# Reading a nanobody interface, swap by swap

The target is a DUF7831 domain-containing protein from Pseudomonas.

Target sequence: MKVRFEERFTIKLVQSRPNEIFVFGDNLRRKGKKIGQAIIRPMPNAFGVPTKREPARYDAAYFSDQDDEIKAVEQALRDLYKLSRKYTLVFPLGGLGTGLAEMEKRSPKAWRRMNQILEEHFGVINGVVSRAAEPSLQP

Starting nanobody, numbered sequentially along the chain: QLQLVESGGGLVQAGGSMRLSCAASRNINIELTGWHRQAPGKQRELVAKIIFDVPIYADSVKGRFTISRDNTKNTVYLQMNSLKVEDTAVYYCAAIDGAAKKLYWGQGTQVTVSS

This is the structural model for those sequences.
């Protein structure tokens, strides 16, 4: 399994690497403004992991440890694992669910489950920058 | 120049089915493809995409729509079943040509679902 990180996702970066899969935090509706990591959503090689319900800032648009939210995260990561067997995955250095999604605060069970799967099955510590990233993975 | 041409759109009654096609103008390897749609007054939204071998669907179409491709024909398909009035939109296909490292969009095909 090949995993690498990028500090900032841009359309030009993602276009230049058509054989890599860029992983970003998305909403269950798969739409909305192109803010933060989601700027790449239109790209065919962008893979969205749900970290919010809707592309909005009211409380109901956030995850809140509902069963369907946790199942959506698990299913997305299961699909992503299938891809990791053949393709390099590119994760945002700042992590999934760490920005506007506020998962750690608003949906701590879903947050812990996502991070557990990322660590155990992908070897990814979510938010590597905030956890003293280990550069030995990518010399 | 690579062109993507959508076809198969038109008028259909709610509950009906329709198949959209997106053909590339020359022989290329279409490994990353997707369908988007835009209803009047709304933002363009993802409907379905294939990321190599994994299909991804928007919640609003999951279970009703199926994306597939035929690389021998350089064509991507969207099978739409159980159509609803809310599915009315212009449907666009998108693909990356790995050799050119560019995203290509089709010009769109209208799908109208009447009740």
């Amino acid at each position: 399994m090949k995993v690498r990180f990028e500090e900032r996702f841009t359309i030009k970066l993602v276009q230049s690497r058509p054989n890599e899969i860029f992983v970003f935090g998305d909403n269950l509706r798969r739409k909305g403004k192109k803010i933060g990591q989601a700027i790449i959503r239109p790209m065919p090689n962008a893979f969205g992991v749900p970290t919010k319900r809707e592309p909005a800032r009211y409380d109901a648009a956030y995850f809140s440890d509902q069963d369907d939210e946790i199942k959506a995260v698990e299913q997305a990561l299961r699909d992503l694992y299938k891809l990791s067997r053949k393709y390099t995955l590119v994760f945002p250095l700042g992590g999934l669910g760490t920005g506007l999604a506020e998962m750690e605060k608003r949906s701590p069970k879903a947050w812990r489950r996502m991070n557990q799967i990322l660590e155990e099955h992908f070897g990814v510590i979510n938010g590597v920058v905030s956890r003293a990233a280990e550069p030995s993975l990518q010399p | 120049q690579l062109q993507l041409v959508e076809s198969g759109g038109g008028l259909v009654q709610a509950g009906g089915s329709m198949r959209l096609s997106c053909a590339a103008s020359r022989n290329i390897n279409i490994e990353l493809t997707g369908w988007h749609r835009q209803a009047p007054g709304k933002q363009r939204e993802l409907v379905a995409k294939i990321i190599f071998d994994v299909p991804i669907y928007a919640d609003s179409v999951k279970g009703r729509f199926t994306i597939s491709r035929d690389n021998t024909k350089n064509t991507v398909y969207l099978q739409m079943n159980s159509l609803k009035v809310e599915d009315t939109a212009v449907y666009y296909c998108a693909a990356i040509d790995g050799a050119a490292k560019k995203l290509y969009w089709g010009q769109g095909t209208q799908v109208t679902v009447s009740s």

All structures and binding outcomes here are computed predictions, not measurements.

## The CDR2 and CDR3 contacts and their neighbours

Does I50H+K101L affect how the nanobody is predicted to bind?

Result: It seems to, as modelled binding weakens sharply. In the starting design, our baseline, binder Lys101 rests against target Ser16 and Pro18, while binder Ile50 only grazes target Pro44. The variant cannot be placed reliably on the target. Leucine may suit the partly polar site less well than lysine, or histidine may disturb the nanobody's own packing.

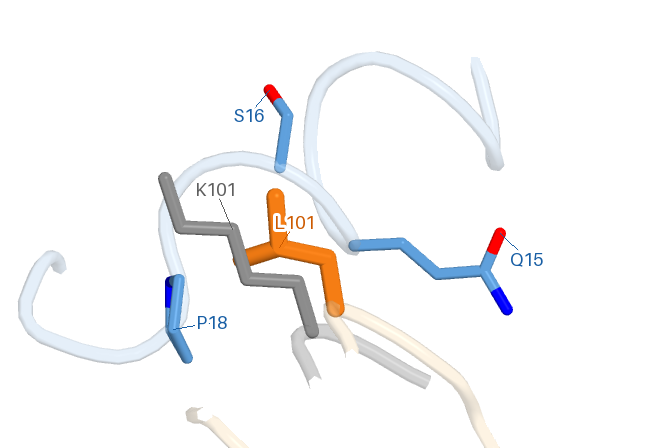
K101L overlaid on the baseline pose, with the old side chain gray, the new one orange, and target Gln15, Ser16 and Pro18 blue. Dashes in these pictures mark polar contacts in a single prediction; the text follows the consensus of the predictions, so the two can differ.

Is the effect of T33R+D53S on predicted affinity positive, negative, or null?

Result: Strongly negative, with no dependable binding pose predicted. Binder Asp53 forms a salt bridge with target Lys86 in the baseline, which uncharged serine cannot do. Binder Thr33 just brushes target Pro44, and a long, charged arginine may fit poorly there. Either swap could be responsible.

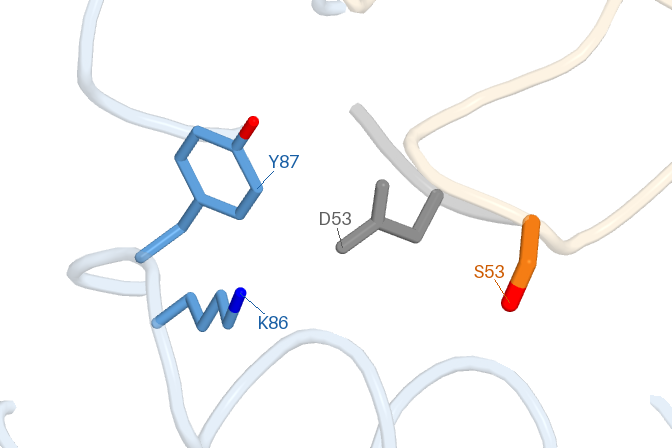
D53S beside target Lys86 and Tyr87.

Would you keep the I96V variant or drop it?

Result: Drop it; predicted binding suffers badly. Binder Ile96, in CDR3, lies against Met43 and Pro44 in a target loop. Valine is only one carbon smaller, yet the variant's placement becomes uncertain. This hydrophobic contact appears to need isoleucine's reach.

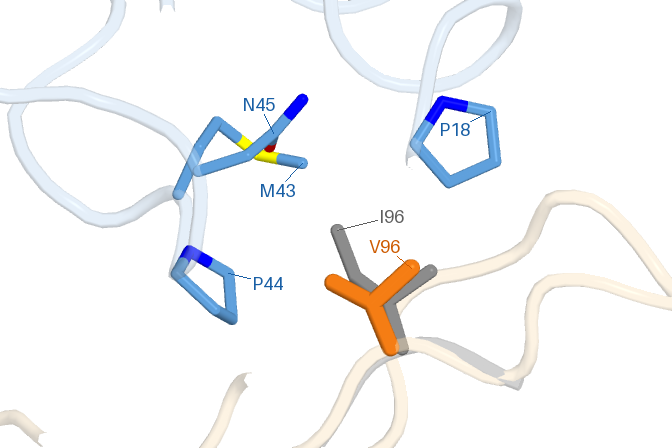
I96V with target Pro18, Met43, Pro44 and Asn45.

Does D53I+I96F weaken or strengthen modelled binding?

Result: It weakens it, and the modelled complex is unreliable. Isoleucine cannot replace binder Asp53 as a charge partner for target Lys86. Phenylalanine keeps binder position 96 hydrophobic, but its rigid ring may sit awkwardly on target Met43 and Pro44. The two costs cannot be separated.

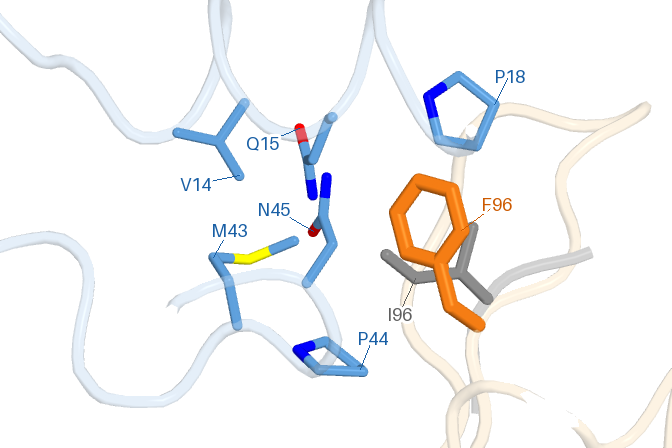
I96F among target Gln15, Pro18, Met43 and Pro44.

Is I50L+L103Y expected to improve binding, or is it a liability?

Result: It is a predicted liability. Binder Leu103 shares the target's Met43 and Pro44 patch, whereas binder Ile50 hardly reaches it. Tyrosine may be too bulky at 103, though with a second swap and no trustworthy pose, that remains a guess.

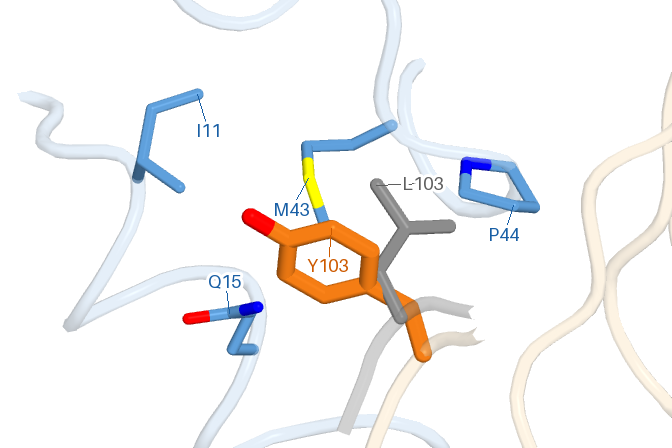
L103Y overlaid on the baseline pose, near target Ile11, Gln15, Met43 and Pro44.

How does F52R+V54T fare against the baseline?

Result: It is predicted to fare far worse, without a well-defined placement. In the baseline, binder Phe52 leans on target Ile21 and Tyr87, and binder Val54 on target Asp79 and Leu83. Both swaps add polarity to these contacts, and arginine's positive charge may be unwelcome near target Lys86.

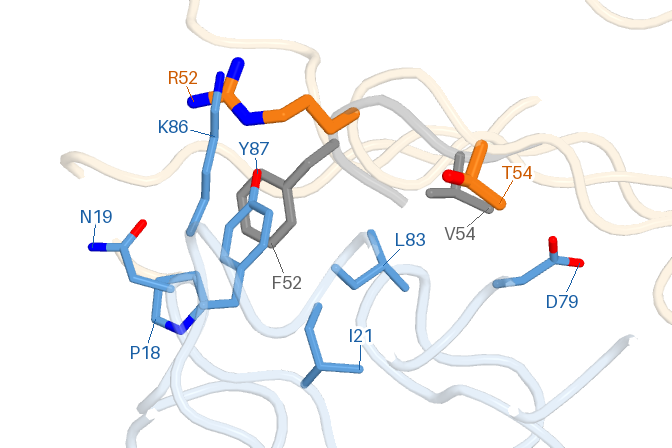
F52R+V54T with target Ile21, Asp79, Leu83, Lys86 and Tyr87.

Can you tell whether I51R affects predicted binding?

Result: It seems to, since computed binding falls steeply. Binder Ile51 nestles among target Ile21, Phe47 and Leu83, a hydrophobic cluster where strands meet a helix. Arginine yields no credible pose, probably because burying a large, charged side chain there is costly.

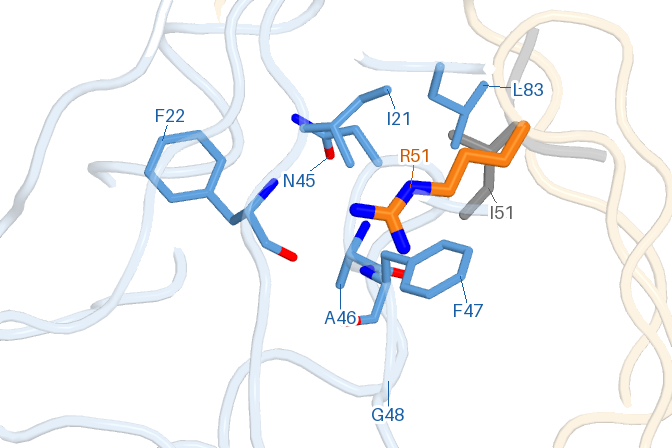
I51R overlaid on the baseline pose, among target Ile21, Phe47 and Leu83.

## Polar contacts across the CDRs

Is the effect of L32Q+F52D on computed affinity positive, negative, or null?

Result: Strongly positive in the prediction, and this variant becomes the baseline. Binder Leu32 lies on target Pro44 and Asn45; glutamine keeps the Pro44 contact and adds a hydrogen bond to the backbone of target Pro18. At binder position 52, aspartate trades the ring's contacts with target Ile21 and Tyr87 for a salt bridge to target Lys86.

Other residues respond too. Binder Glu31 gains a salt bridge to target Lys86 and a hydrogen bond to target Tyr87, which binder Ile51 now touches as well. Binder Glu45 stops packing against target Lys31. Better polar pairing plausibly explains the gain, but neither swap can claim it alone.

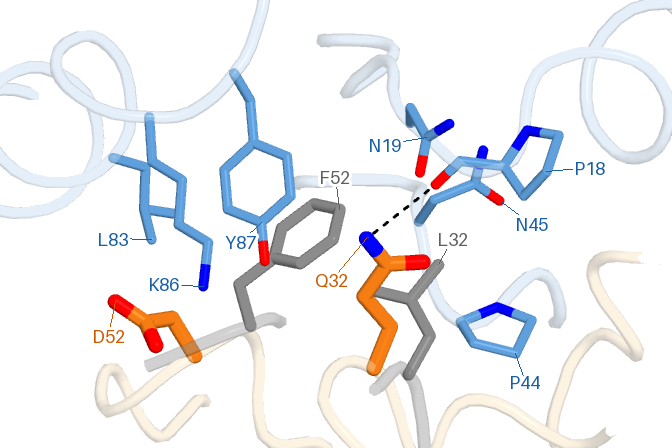
L32Q+F52D with target Pro18, Pro44, Lys86 and Tyr87.

Would you keep I56H+I96V or drop it?

Result: Drop it; modelled binding suffers greatly and the pose is uncertain. In this baseline, binder Ile56 meets target Phe47, and binder Ile96 spans target Gln15, Pro18, Met43 and Pro44. I96V is damaging alone in the starting design, so it is a likely culprit, though the more polar histidine may contribute.

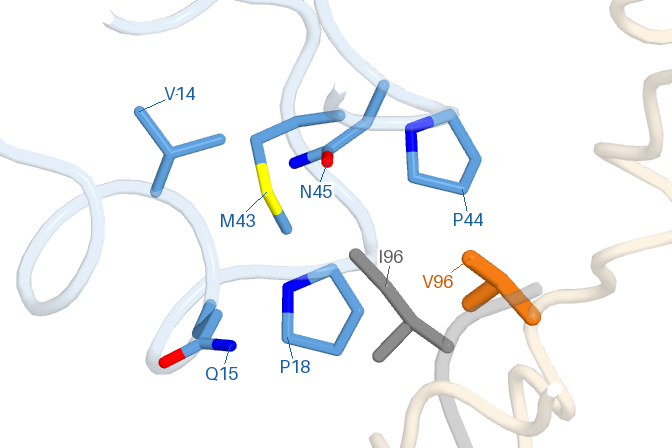
I96V surrounded by target Gln15, Pro18, Met43 and Pro44.

Does K49T+A58D weaken or strengthen predicted binding?

Result: It weakens it greatly, leaving no convincing predicted complex. Binder Lys49 donates hydrogen bonds to the target backbone at Arg41, Met43 and Ala46, which threonine is probably too short to reach. Binder Ala58 sits against target Arg30. Aspartate might look attractive beside that arginine, but any benefit fails to rescue the pair.

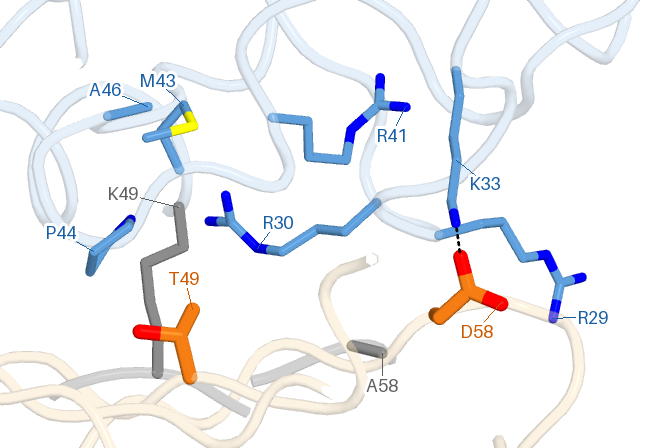
K49T+A58D with target Arg30, Arg41, Met43 and Ala46.

Does Q32L+K101G improve modelled binding, or is it a liability?

Result: It is a large predicted liability. Leucine at binder position 32 touches target Asn45, giving up glutamine's hydrogen bond to target Pro18 and its contact with Pro44. Glycine at binder position 101 loses lysine's contact with target Ser16 and only skims Gln15 and Pro18. Binder Ile96 picks up target Asn45, but binder Leu103 loses its backbone hydrogen bond to target Gln15. The missing hydrogen bonds may account for much of the decline.

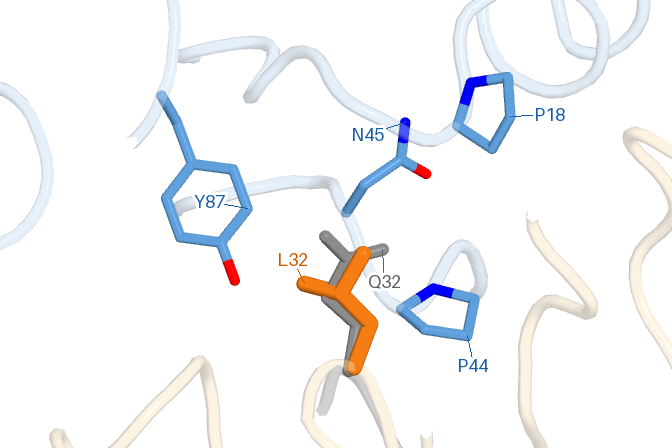
Q32L near target Pro18, Pro44, Asn45 and Tyr87.

## Around the target's Pro18 and Pro44 loops

Briefly, how does K49M+L103Y compare with the baseline?

Result: It is expected to fare much worse, and its position on the target is unresolved. Methionine approaches the length of binder Lys49 but cannot donate its hydrogen bonds to the target backbone. Tyrosine again enlarges binder Leu103 beside target Met43 and Pro44. Lost bonding, crowding or both could be at work.

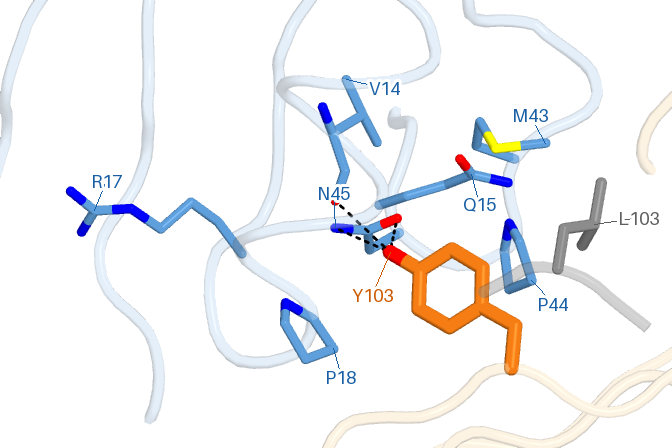
L103Y beside target Gln15, Pro18, Met43 and Pro44.

Does L103V affect how the nanobody is predicted to bind?

Result: It seems to: modelled binding improves, and the swap joins the baseline. Binder Val103 retains the backbone hydrogen bond to target Gln15 and the contacts with Met43 and Pro44, and now also packs against Gln15.

In the framework, binder Glu45, Leu46 and Trp105 settle against target Lys31, Arg30 and Pro42, respectively. Glu45 loses its salt bridge to that lysine, and binder Lys49 its hydrogen bond to target Arg41. A smaller side chain may let the surfaces seat more closely, which would also fit the poorer showing of both tyrosine variants.

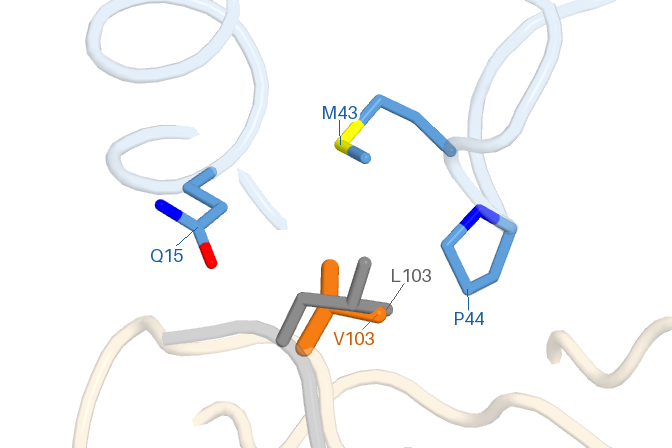
L103V with target Gln15, Met43 and Pro44.

Is the effect of N29G on expected affinity positive, negative, or null?

Result: Essentially null in the prediction, so the baseline keeps Asn29. Neither asparagine nor glycine holds a lasting target contact at this CDR1 position. Binder Glu31 loses its hydrogen bond to target Tyr87, suggesting that this bond contributes little.

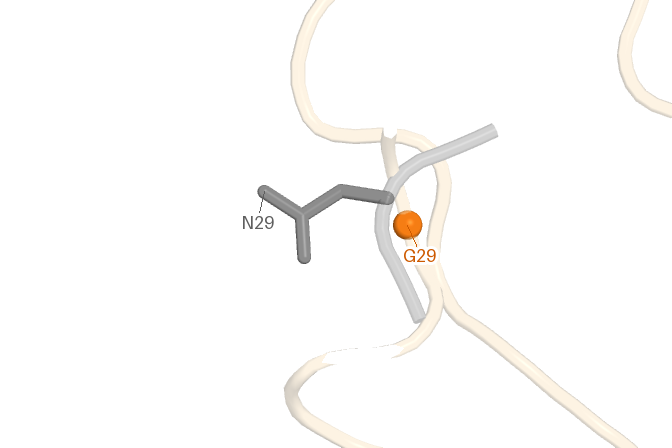
N29G, with no target residue close enough to be drawn.

Would you keep the Q32W+T33L variant or drop it?

Result: Drop it; computed binding suffers heavily, and no reliable pose emerges. Tryptophan replaces the slim amide through which binder Gln32 bonds to the backbone of target Pro18. Leucine adds bulk where binder Thr33 scarcely meets target Pro44. This stretch of CDR1 may lack room for one or both.

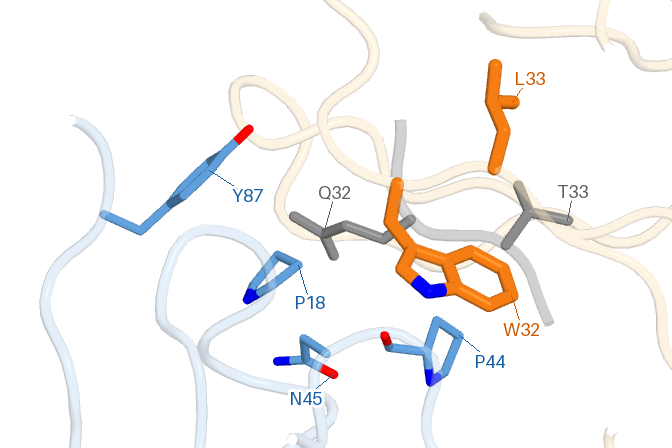
Q32W+T33L near target Pro18, Pro44, Asn45 and Tyr87.

Does D53N+G98T weaken or strengthen modelled binding?

Result: It strengthens predicted binding, and both swaps enter the baseline. Binder Gly98 hardly reaches target Pro18, whereas threonine supplies a side chain that rests on the ring. Binder Ile96 meanwhile loses its contact with target Gln15.

With binder Glu31 and Asp52 now serving target Lys86, position 53 has no consistent target partner as either aspartate or asparagine. The added packing is therefore the more visible explanation, although no variant isolates it.

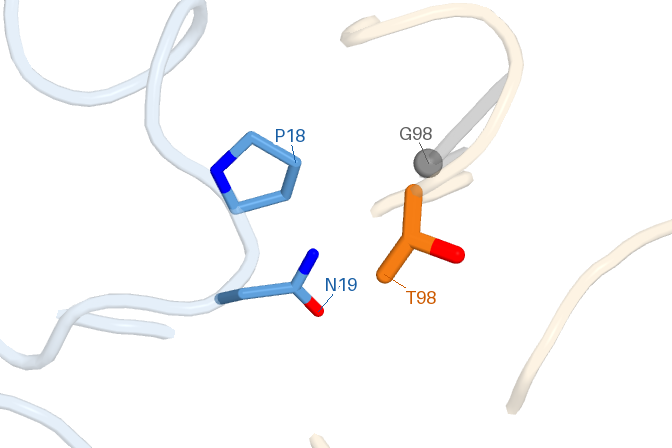
G98T beside target Pro18 and Asn19.

## The margins near target Lys86 and Pro44

Does E31D+T33V improve predicted binding, or is it a liability?

Result: Neither; it is computed to be about neutral, and the baseline stands. The shorter acid at binder position 31 still forms the salt bridge with target Lys86. Valine, similar to threonine in size and shape, makes the same glancing contact from binder position 33 to target Pro44.

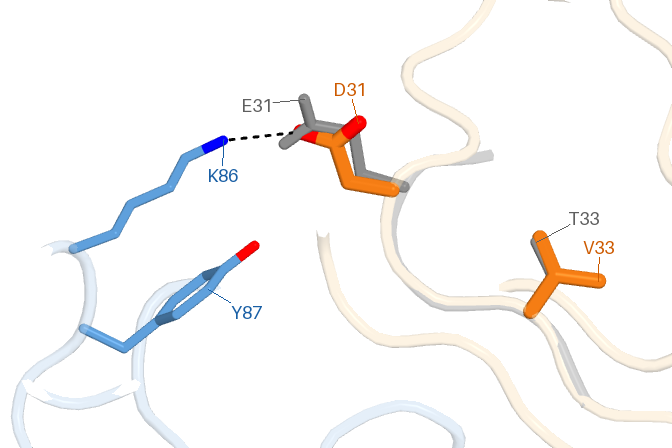
E31D+T33V with target Lys86 and Tyr87.

How does A95I fare against the baseline?

Result: It is predicted to fare about equally and is not carried forward. Binder position 95 only brushes target Pro44, whether it holds alanine or isoleucine. The extra hydrophobic bulk apparently finds no further target surface to cover.

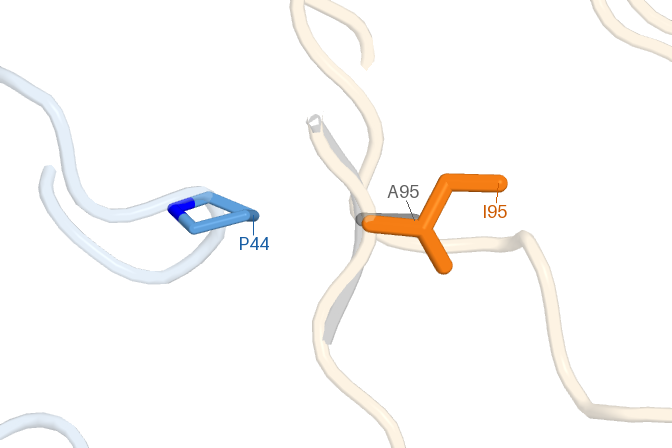
A95I near target Pro44.

## The whole interface

The best design in the series carries L32Q+F52D+D53N+G98T+L103V. It is predicted to bind far better than the start, with a confidently modelled interface.

Its sequence: QLQLVESGGGLVQAGGSMRLSCAASRNINIEQTGWHRQAPGKQRELVAKIIDNVPIYADSVKGRFTISRDNTKNTVYLQMNSLKVEDTAVYYCAAIDTAAKKVYWGQGTQVTVSS

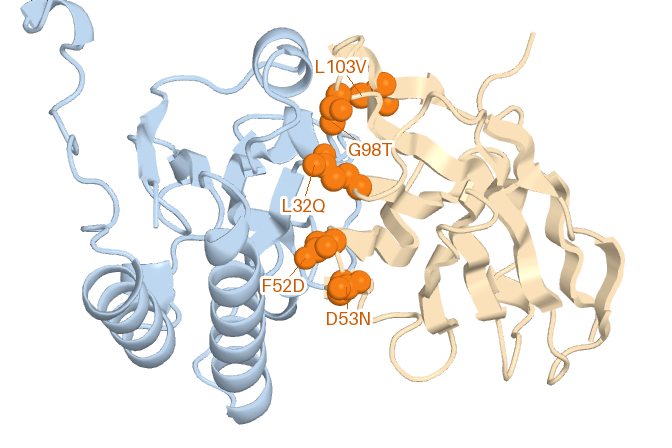
The final complex, with the target pale blue, the binder pale orange and the side chains that differ from the start as orange spheres.

What does this target want from a binder? The predictions favor hydrophobic side chains of closely matched size, and single swaps give the clearest evidence. Binder Ile51 belongs against target Leu83 and Tyr87, Ile96 against target Pro18, and a compact Val103 against target Gln15, Met43 and Pro44. Paired swaps offer softer support for binder Val54 on the target's Leu83 helix, Ile56 on target Phe47, and Thr98 and Lys101 around target Pro18.

They also favor polar groups that reach specific partners: binder Gln32 to the backbone of target Pro18, binder Lys49 to the backbone of target Met43 and Ala46, and acids at binder positions 31 and 52 to target Lys86. Either acid appears acceptable at 31. The nanobody's framework extends the interface along the target loop from Leu28 to Lys33 and onto Pro42.

The predictions argue against arginine at binder position 51 and against shortening Ile96. Less directly, they discourage replacing Lys49, exchanging Gln32 for a hydrophobic residue, or enlarging position 103 to tyrosine. The swaps tried at binder positions 29 and 95, which make little or no target contact, offer no predicted gain.